# A helical minibinder on a DUF1653 domain

The starting design is a 94-residue minibinder that lays its first two helices, and the loop between them, against a DUF1653 domain-containing protein from Candidatus Woesebacteria.

Target: MDHSTKKLDQQIAQAIQKVDIGGVYYHYKNSEKFYVVESVGFLEATEEVCVVYRALYDKGIVWVRTLENFIEKIGDTSRFVKVS

Starting binder: MSEEEARRELREKRHRKAARQLVELLKDKSASPSTKRTALLTLFNLLREKYPDLDEYVIQDVVKNIARRNIGDAEGFLKEFEEFIEKKRKEEEQ

The predicted pose of the binder on its target:
């Protein structure tokens, strides 16, 4: 079995335990603007796991952050907070 | 008001605001097909979370009609939708 493929599969499995694909979130600095996580994937050049998310306001621009940055805790909150 | 009640009210307020933003995306004629597809799926999932006991095909039908209608007011549409759901629940109780 290819160790490179197995490592990537494990990273995806961990990512979907930390981020809800299809979930709606807001950034802690502006709780009035919402985003939906569309998918998780890899930045090809570095193989970093990334979160692909879309603004629900204005023109629905797609944004990308590394998983680590997206889920980062900022004091008592998270950078992105799930609406629920 | 208790702390638990305040948290619940804030969550419901944010849920409604997110739904409003999704309806605005769906009625924006300049939005790309991919943007509208995401908005449809996301709105469907939000409504399923809010109305977990409602038949998902009813929700699907309503969401599809948003994309076809010329809706002038997202808040008005959401209120109309809530009234429609309540009517359906009363009919099913009989």
């Amino acid at each position: 079995m290819d160790h490179s493929t197995k490592k990537l599969d494990q990273q995806i499995a961990q990512a979907i335990q930390k981020v809800d694909i299809g979930g709606v979130y807001y950034h802690y600095k502006n709780s009035e603007k919402f985003y939906v996580v569309e998918s998780v994937g890899f930045l090809e050049a570095t193989e970093e796991v990334c979160v692909v998310y879309r603004a629900l306001y204005d023109k629905g621009i797609v944004w990308v952050r590394t998983l680590e940055n997206f889920i980062e805790k900022i004091g008592d909150t998270s950078r992105f907070v799930k609406v629920s | 008001m208790s702390e638990e009640e305040a948290r619940r009210e804030l969550r419901e307020k944010r849920h409604r605001k997110a739904a409003r933003q999704l309806v605005e995306l769906l009625k924006d004629k300049s939005a790309s097909p991919s943007t509208k597809r995401t908005a449809l799926l996301t709105l469907f999932n939000l409504l399923r979370e809010k109305y977990p006991d409602l038949d998902e095909y009813v929700i699907q039908d309503v969401v599809k009609n948003i994309a076809r209608r010329n809706i002038g007011d997202a808040e008005g549409f959401l209120k109309e939708f809530e009234e429609f759901i309540e009517k359906k629940r009363k009919e099913e109780e009989q």

Helix 1 runs along the target's Y26, E32, F34 and L56, the loop meets its K59, and helix 2 crosses strands bearing its V24, V36, E38 and R54. All structures and changes in binding here come from prediction, not measurement. Each mutant is built on and compared with the reference, the best design so far.

## Both helices and the connecting loop

For the T38→D mutant, the interface is predicted to bind far worse. The binder's T38, on helix 2, hydrogen-bonds to the target's E38 and rests against it and R54. The mutant has no reliable pose, but replacing a hydroxyl with a carboxylate beside a glutamate probably brings repulsion.

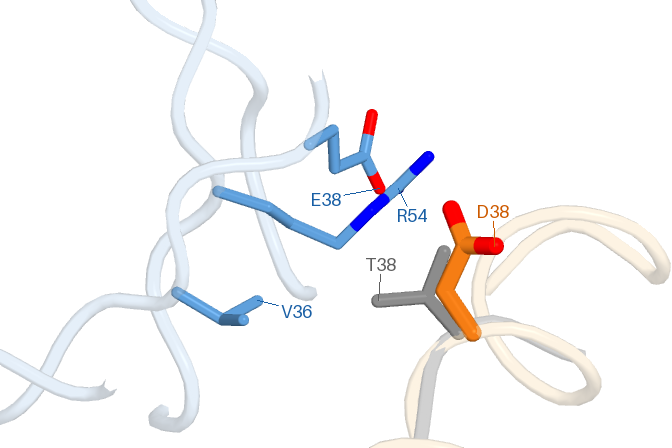
T38→D overlaid on the reference pose near target V36, E38 and R54, with the old side chain gray, the new one orange and target residues blue. Throughout, dashed lines are the polar contacts of just the one model drawn; some don't hold up in repeat predictions, and the text doesn't count them.

If Q21→F is made on helix 1, the binder is expected to bind far worse. The glutamine hydrogen-bonds to the backbone of target E32 and F34 while lying against F34 and L56. A phenyl ring cannot make those bonds, and the model finds no convincing placement.

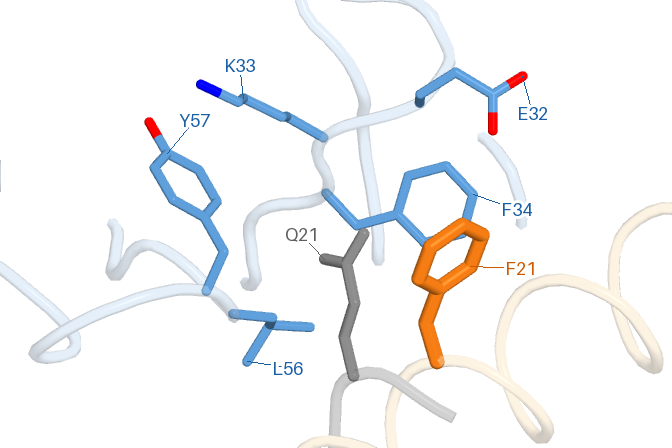
Q21→F beside target E32, F34, L56 and Y57.

After T42→W, the binder shows a large loss in predicted affinity. This helix 2 threonine sits against the target's V36. The docking becomes uncertain, plausibly because an indole is too large for the space over the strand.

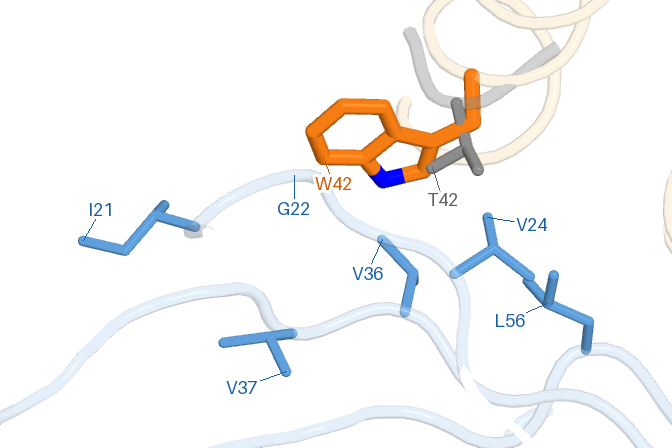
T42→W among target G22, V24, V36 and L56.

Introduced into the loop, S30→Y is a setback for modelled binding. Serine hydrogen-bonds to the target's K59, whereas tyrosine only grazes it. The ring likely carries the hydroxyl too far out.

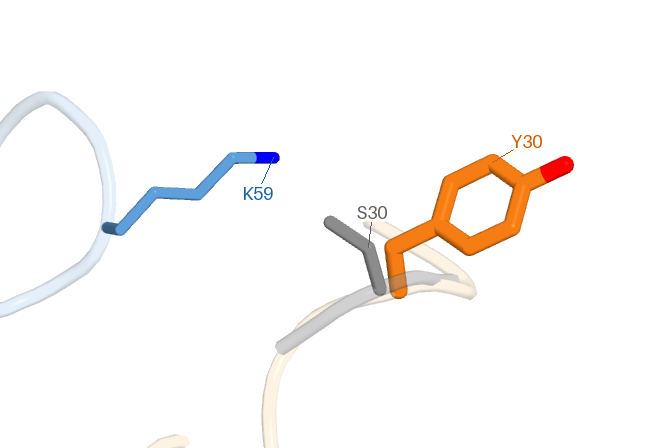
S30→Y next to target K59.

The prediction for L25→F is severely impaired binding. This helix 1 leucine nestles against the target's L56. Phenylalanine keeps the hydrophobic character but yields no dependable pose, which suggests that shape matters here.

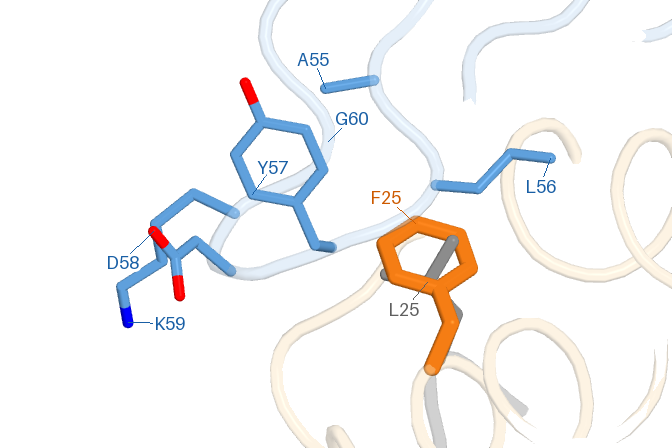
L25→F near target L56, Y57 and K59.

With R14→F, K17→T, S30→N and T42→I together, the computed grip loosens greatly. The swaps remove R14's hydrogen bond to target Y26 and K17's salt bridge to target E32, and alter the residues facing target K59 and V36. No clear pose remains, and the loss cannot be assigned to any one swap.

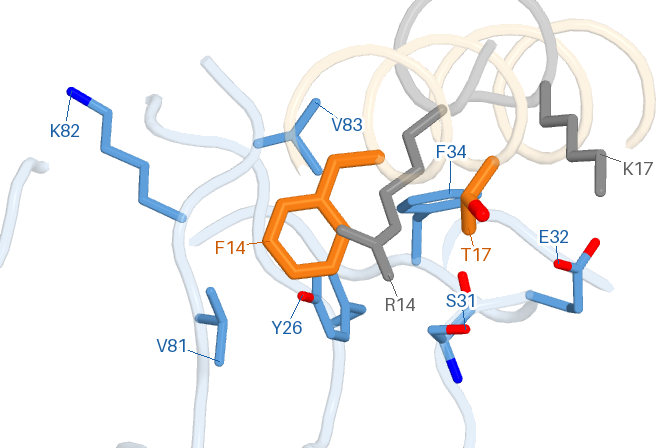
R14→F and K17→T overlaid on the reference pose near target Y26, E32 and F34.

## Helix 1 along the target's loops

For the L22→F mutant, the interface is predicted to bind far worse. Like the binder's L25, L22 leans on target L56, and again an aromatic replacement leaves the placement unresolved. This patch seems to have little tolerance for extra bulk.

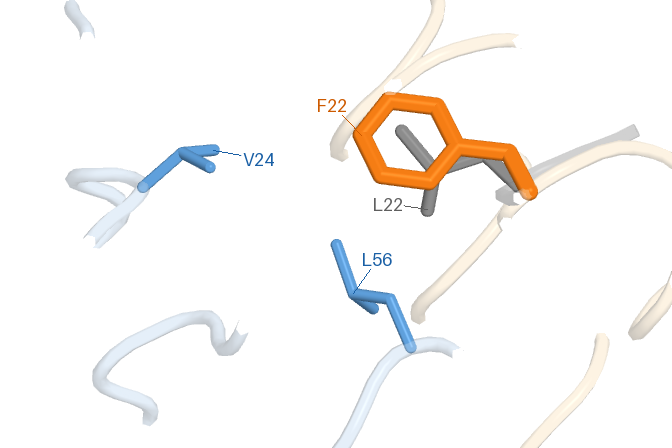
L22→F beside target V24 and L56.

If Q21→D is made, the binder is expected to bind worse. Aspartate is shorter, cannot donate a hydrogen bond when charged, and only brushes target E32, F34 and L56. The binder's K17 trades its salt bridge to E32 for a backbone hydrogen bond, while its D28 loses the bridge to target K59 and its L46 leaves target V24. Position 21 may therefore help seat the whole binder.

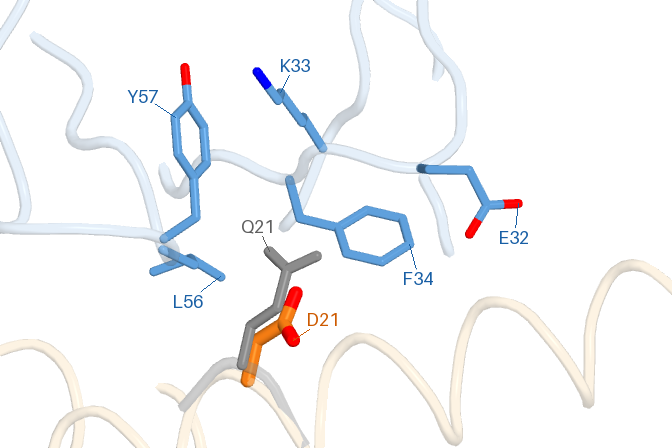
Q21→D beside target E32, F34 and L56.

After R11→L, K17→H, A18→I and Q21→L, predicted affinity falls. The binder's I18 reaches target V24 and V83 as well as F34, and its S34 gains a hydrogen bond to target R54. However, H17 and L21 keep only their packing on F34, and L11 gives up target S84 for a glancing touch on V83. The links to target Y26 and K59 made by the R14 hydrogen bond and D28 salt bridge also go, as does L46's packing on V24. The new contacts apparently do not cover the losses.

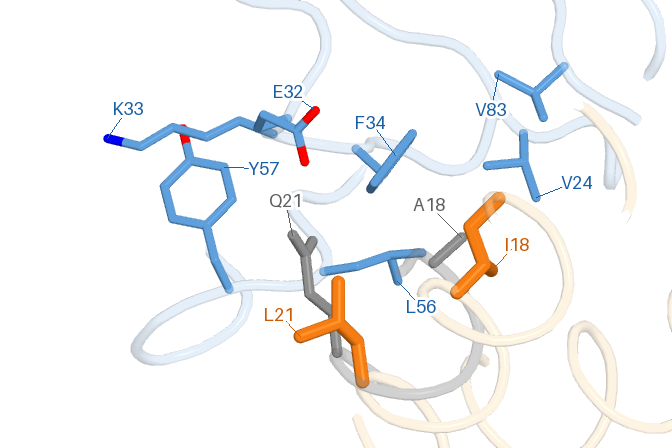
Q21→L and A18→I near target V24, F34, L56 and V83.

Introduced alone, Q21→L is a setback for modelled binding. Leucine is close to glutamine in size but has no amide to bond with the target backbone, and the pose is uncertain. This swap could account for some of the previous mutant's loss.

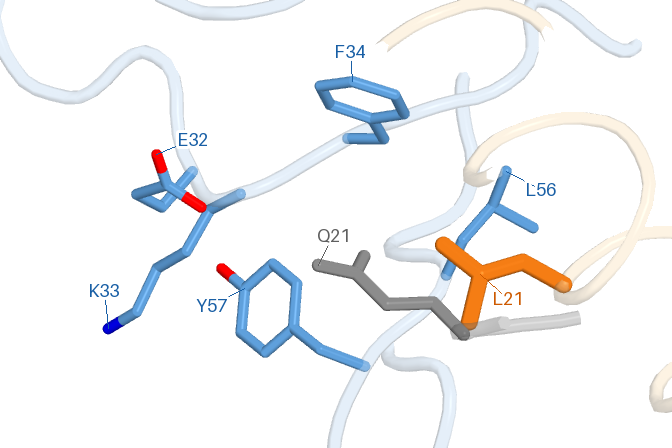
Q21→L facing target E32, F34 and L56.

The prediction for K17→I is essentially unaltered binding. Isoleucine still lies against target E32 and F34, and the binder's K13, one turn away, takes over the salt bridge, which may explain the tolerance. The binder's Q21 shifts its packing from target F34 to Y57. The swap is not kept.

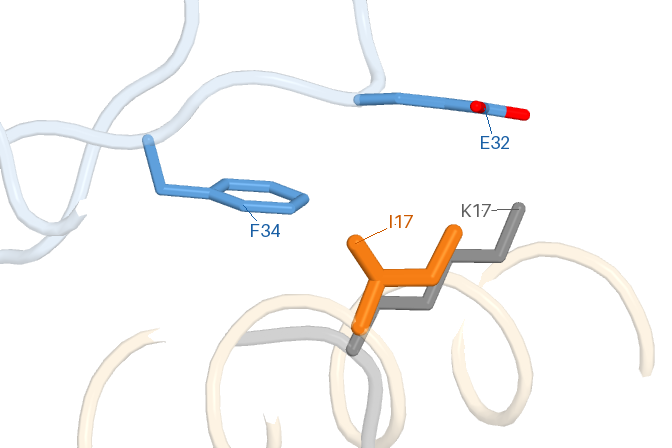
K17→I against target E32 and F34.

With R14→H, the computed grip tightens. Histidine gives up arginine's hydrogen bond to target Y26 but keeps the packing on Y26 and F34 and adds V83, while the binder's Q21 stops packing on F34. A compact ring may suit this aromatic patch better than a long, flexible cation. This mutant becomes the reference.

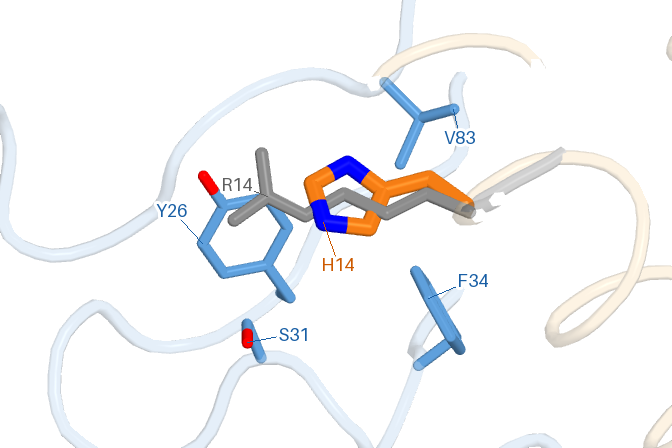
R14→H among target Y26, F34 and V83.

## The rim and the outlying positions

For the E92→A mutant, the interface is predicted to bind no differently. Neither side chain at this helix 4 position makes lasting contact with the target, and the reference stands.

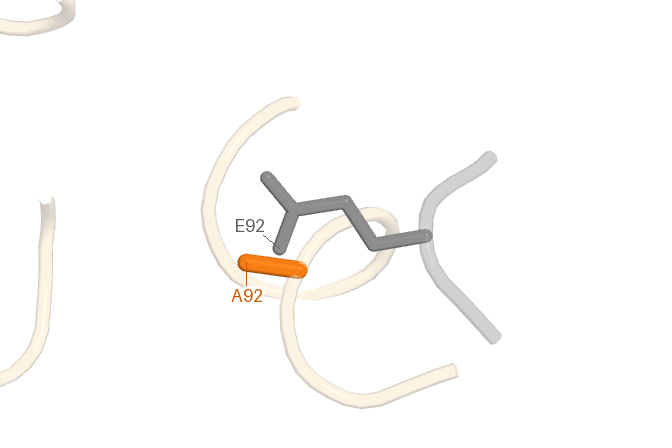
E92→A, with no target residue near enough to draw.

If K17→I, A19→S, A31→L and T35→I are made together, the binder is expected to bind better. In the loop, L31 now lies against target K59, presumably along its aliphatic stem. On helix 2, I35 loses threonine's hydrogen bond to target R54 and only skims R54, K59 and G60. I17 keeps its packing on target E32 and F34, and S19, like the alanine, makes no steady contact. Salt bridges form from binder K13 to target E32 and from binder E49 to target K82. K17→I was neutral in an earlier background, and no single swap can be credited. All four enter the reference.

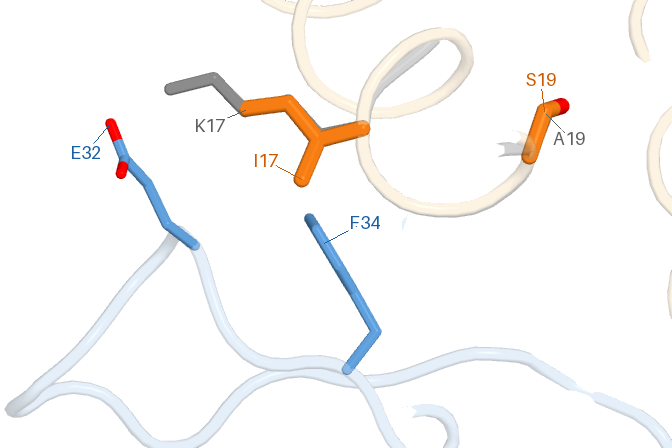
K17→I and A19→S, shown with target E32 and F34.

## Around the target's F34 and C-terminal end

After Q21→L on this reference, the binder shows a large loss in predicted affinity. The glutamine here still bonds to the backbone of target E32 and F34, and rests on L56 and Y57. Leucine again gives no trustworthy pose, so the intervening swaps do not seem to have made the amide dispensable.

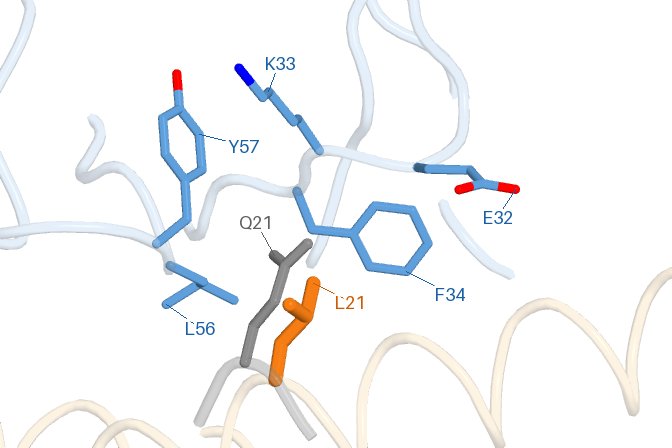
Q21→L near target E32, F34, L56 and Y57.

Introduced into helix 2, K50→M is an improvement for modelled binding. Neither lysine nor methionine touches the target consistently, so the contacts do not explain the gain. The swap is carried forward.

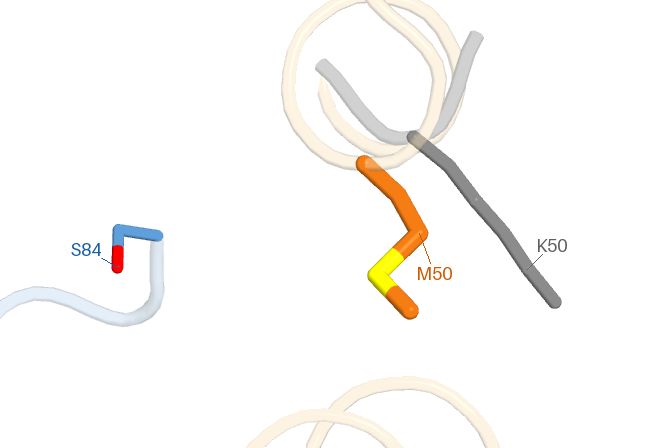
K50→M near target S84.

The prediction for K13→Y, I17→Y, Q21→M and D28→S together is severely impaired binding. They remove the salt bridges to target E32 and K59, put a larger residue against target F34, and take away the amide at 21. With no credible pose, their effects cannot be separated, though the result fits the other swaps of Q21.

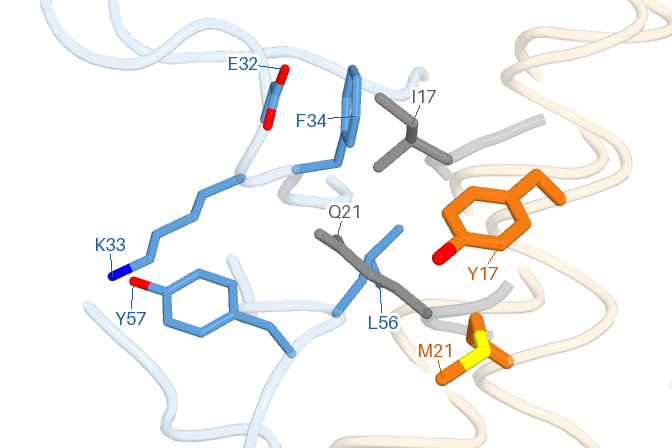
Q21→M and I17→Y overlaid on the reference pose near target E32, F34 and L56.

With E92→A tried on the current reference, the computed grip neither tightens nor loosens. The position still stays clear of the target, and the glutamate is retained.

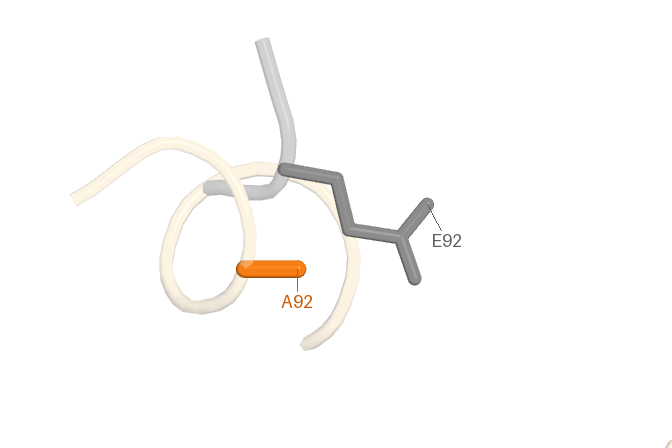
E92→A, with no target residue in range to be shown.

For the mutant combining H14→L, L25→K, L46→R and E49→W, the interface is predicted to bind far worse. It removes the ring beside target Y26, places charges against hydrophobic target L56 and V24, and forfeits the salt bridge to target K82. Any of these could contribute, and the pose is too uncertain to say which.

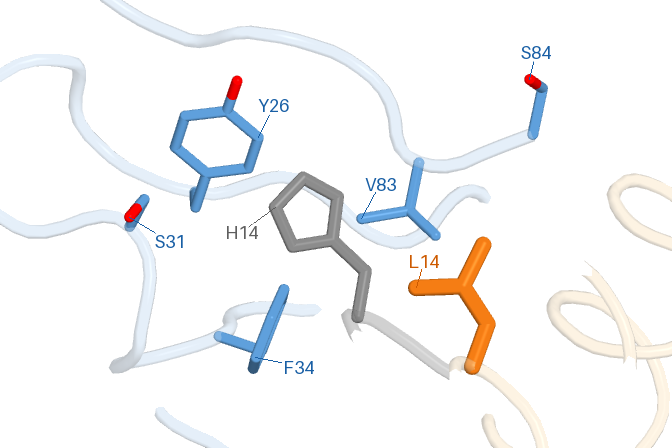
H14→L overlaid on the reference pose near target Y26, F34 and V83.

## The whole interface

The best design carries R14→H, K17→I, A19→S, A31→L, T35→I and K50→M. It is predicted to bind far better than the start, with a confidently modelled interface in which its I35 now rests against target R54.

Final binder: MSEEEARRELREKHHRIASRQLVELLKDKSLSPSIKRTALLTLFNLLREMYPDLDEYVIQDVVKNIARRNIGDAEGFLKEFEEFIEKKRKEEEQ

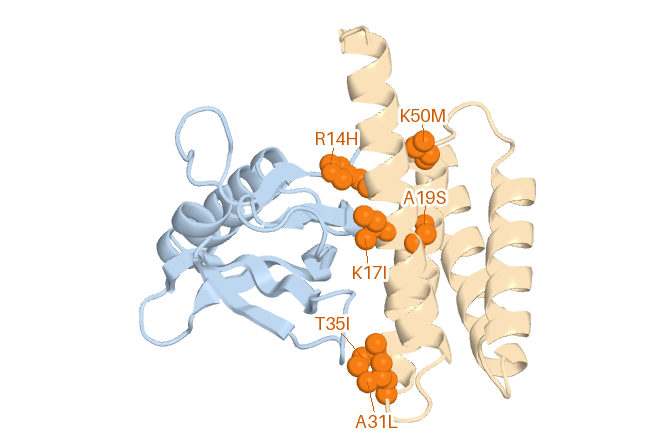
The final complex, with the target pale blue, the binder pale orange and the changed side chains as orange spheres.

Above all, the predictions favor glutamine at binder position 21, bonded to the backbone of target E32 and F34; aromatic, acidic and aliphatic replacements all fare worse. Around it, they favor leucines at 22 and 25 against target L56, and histidine over arginine at 14 against target Y26, F34 and V83. Position 17 accepts lysine or isoleucine, with binder K13 available to pair with target E32.

On helix 2, the preferred design keeps threonine at 38 for target E38, threonine at 42 over target V36, and leucine at 46 on target V24. At the rim, its D28, S30 and L31 surround target K59, and its E49 pairs with target K82. Methionine at 50 is favored for reasons the contacts leave open. The predictions argue against an acid at 38, the bulky aromatics tried at 22, 25, 30 and 42, and giving up the amide at 21.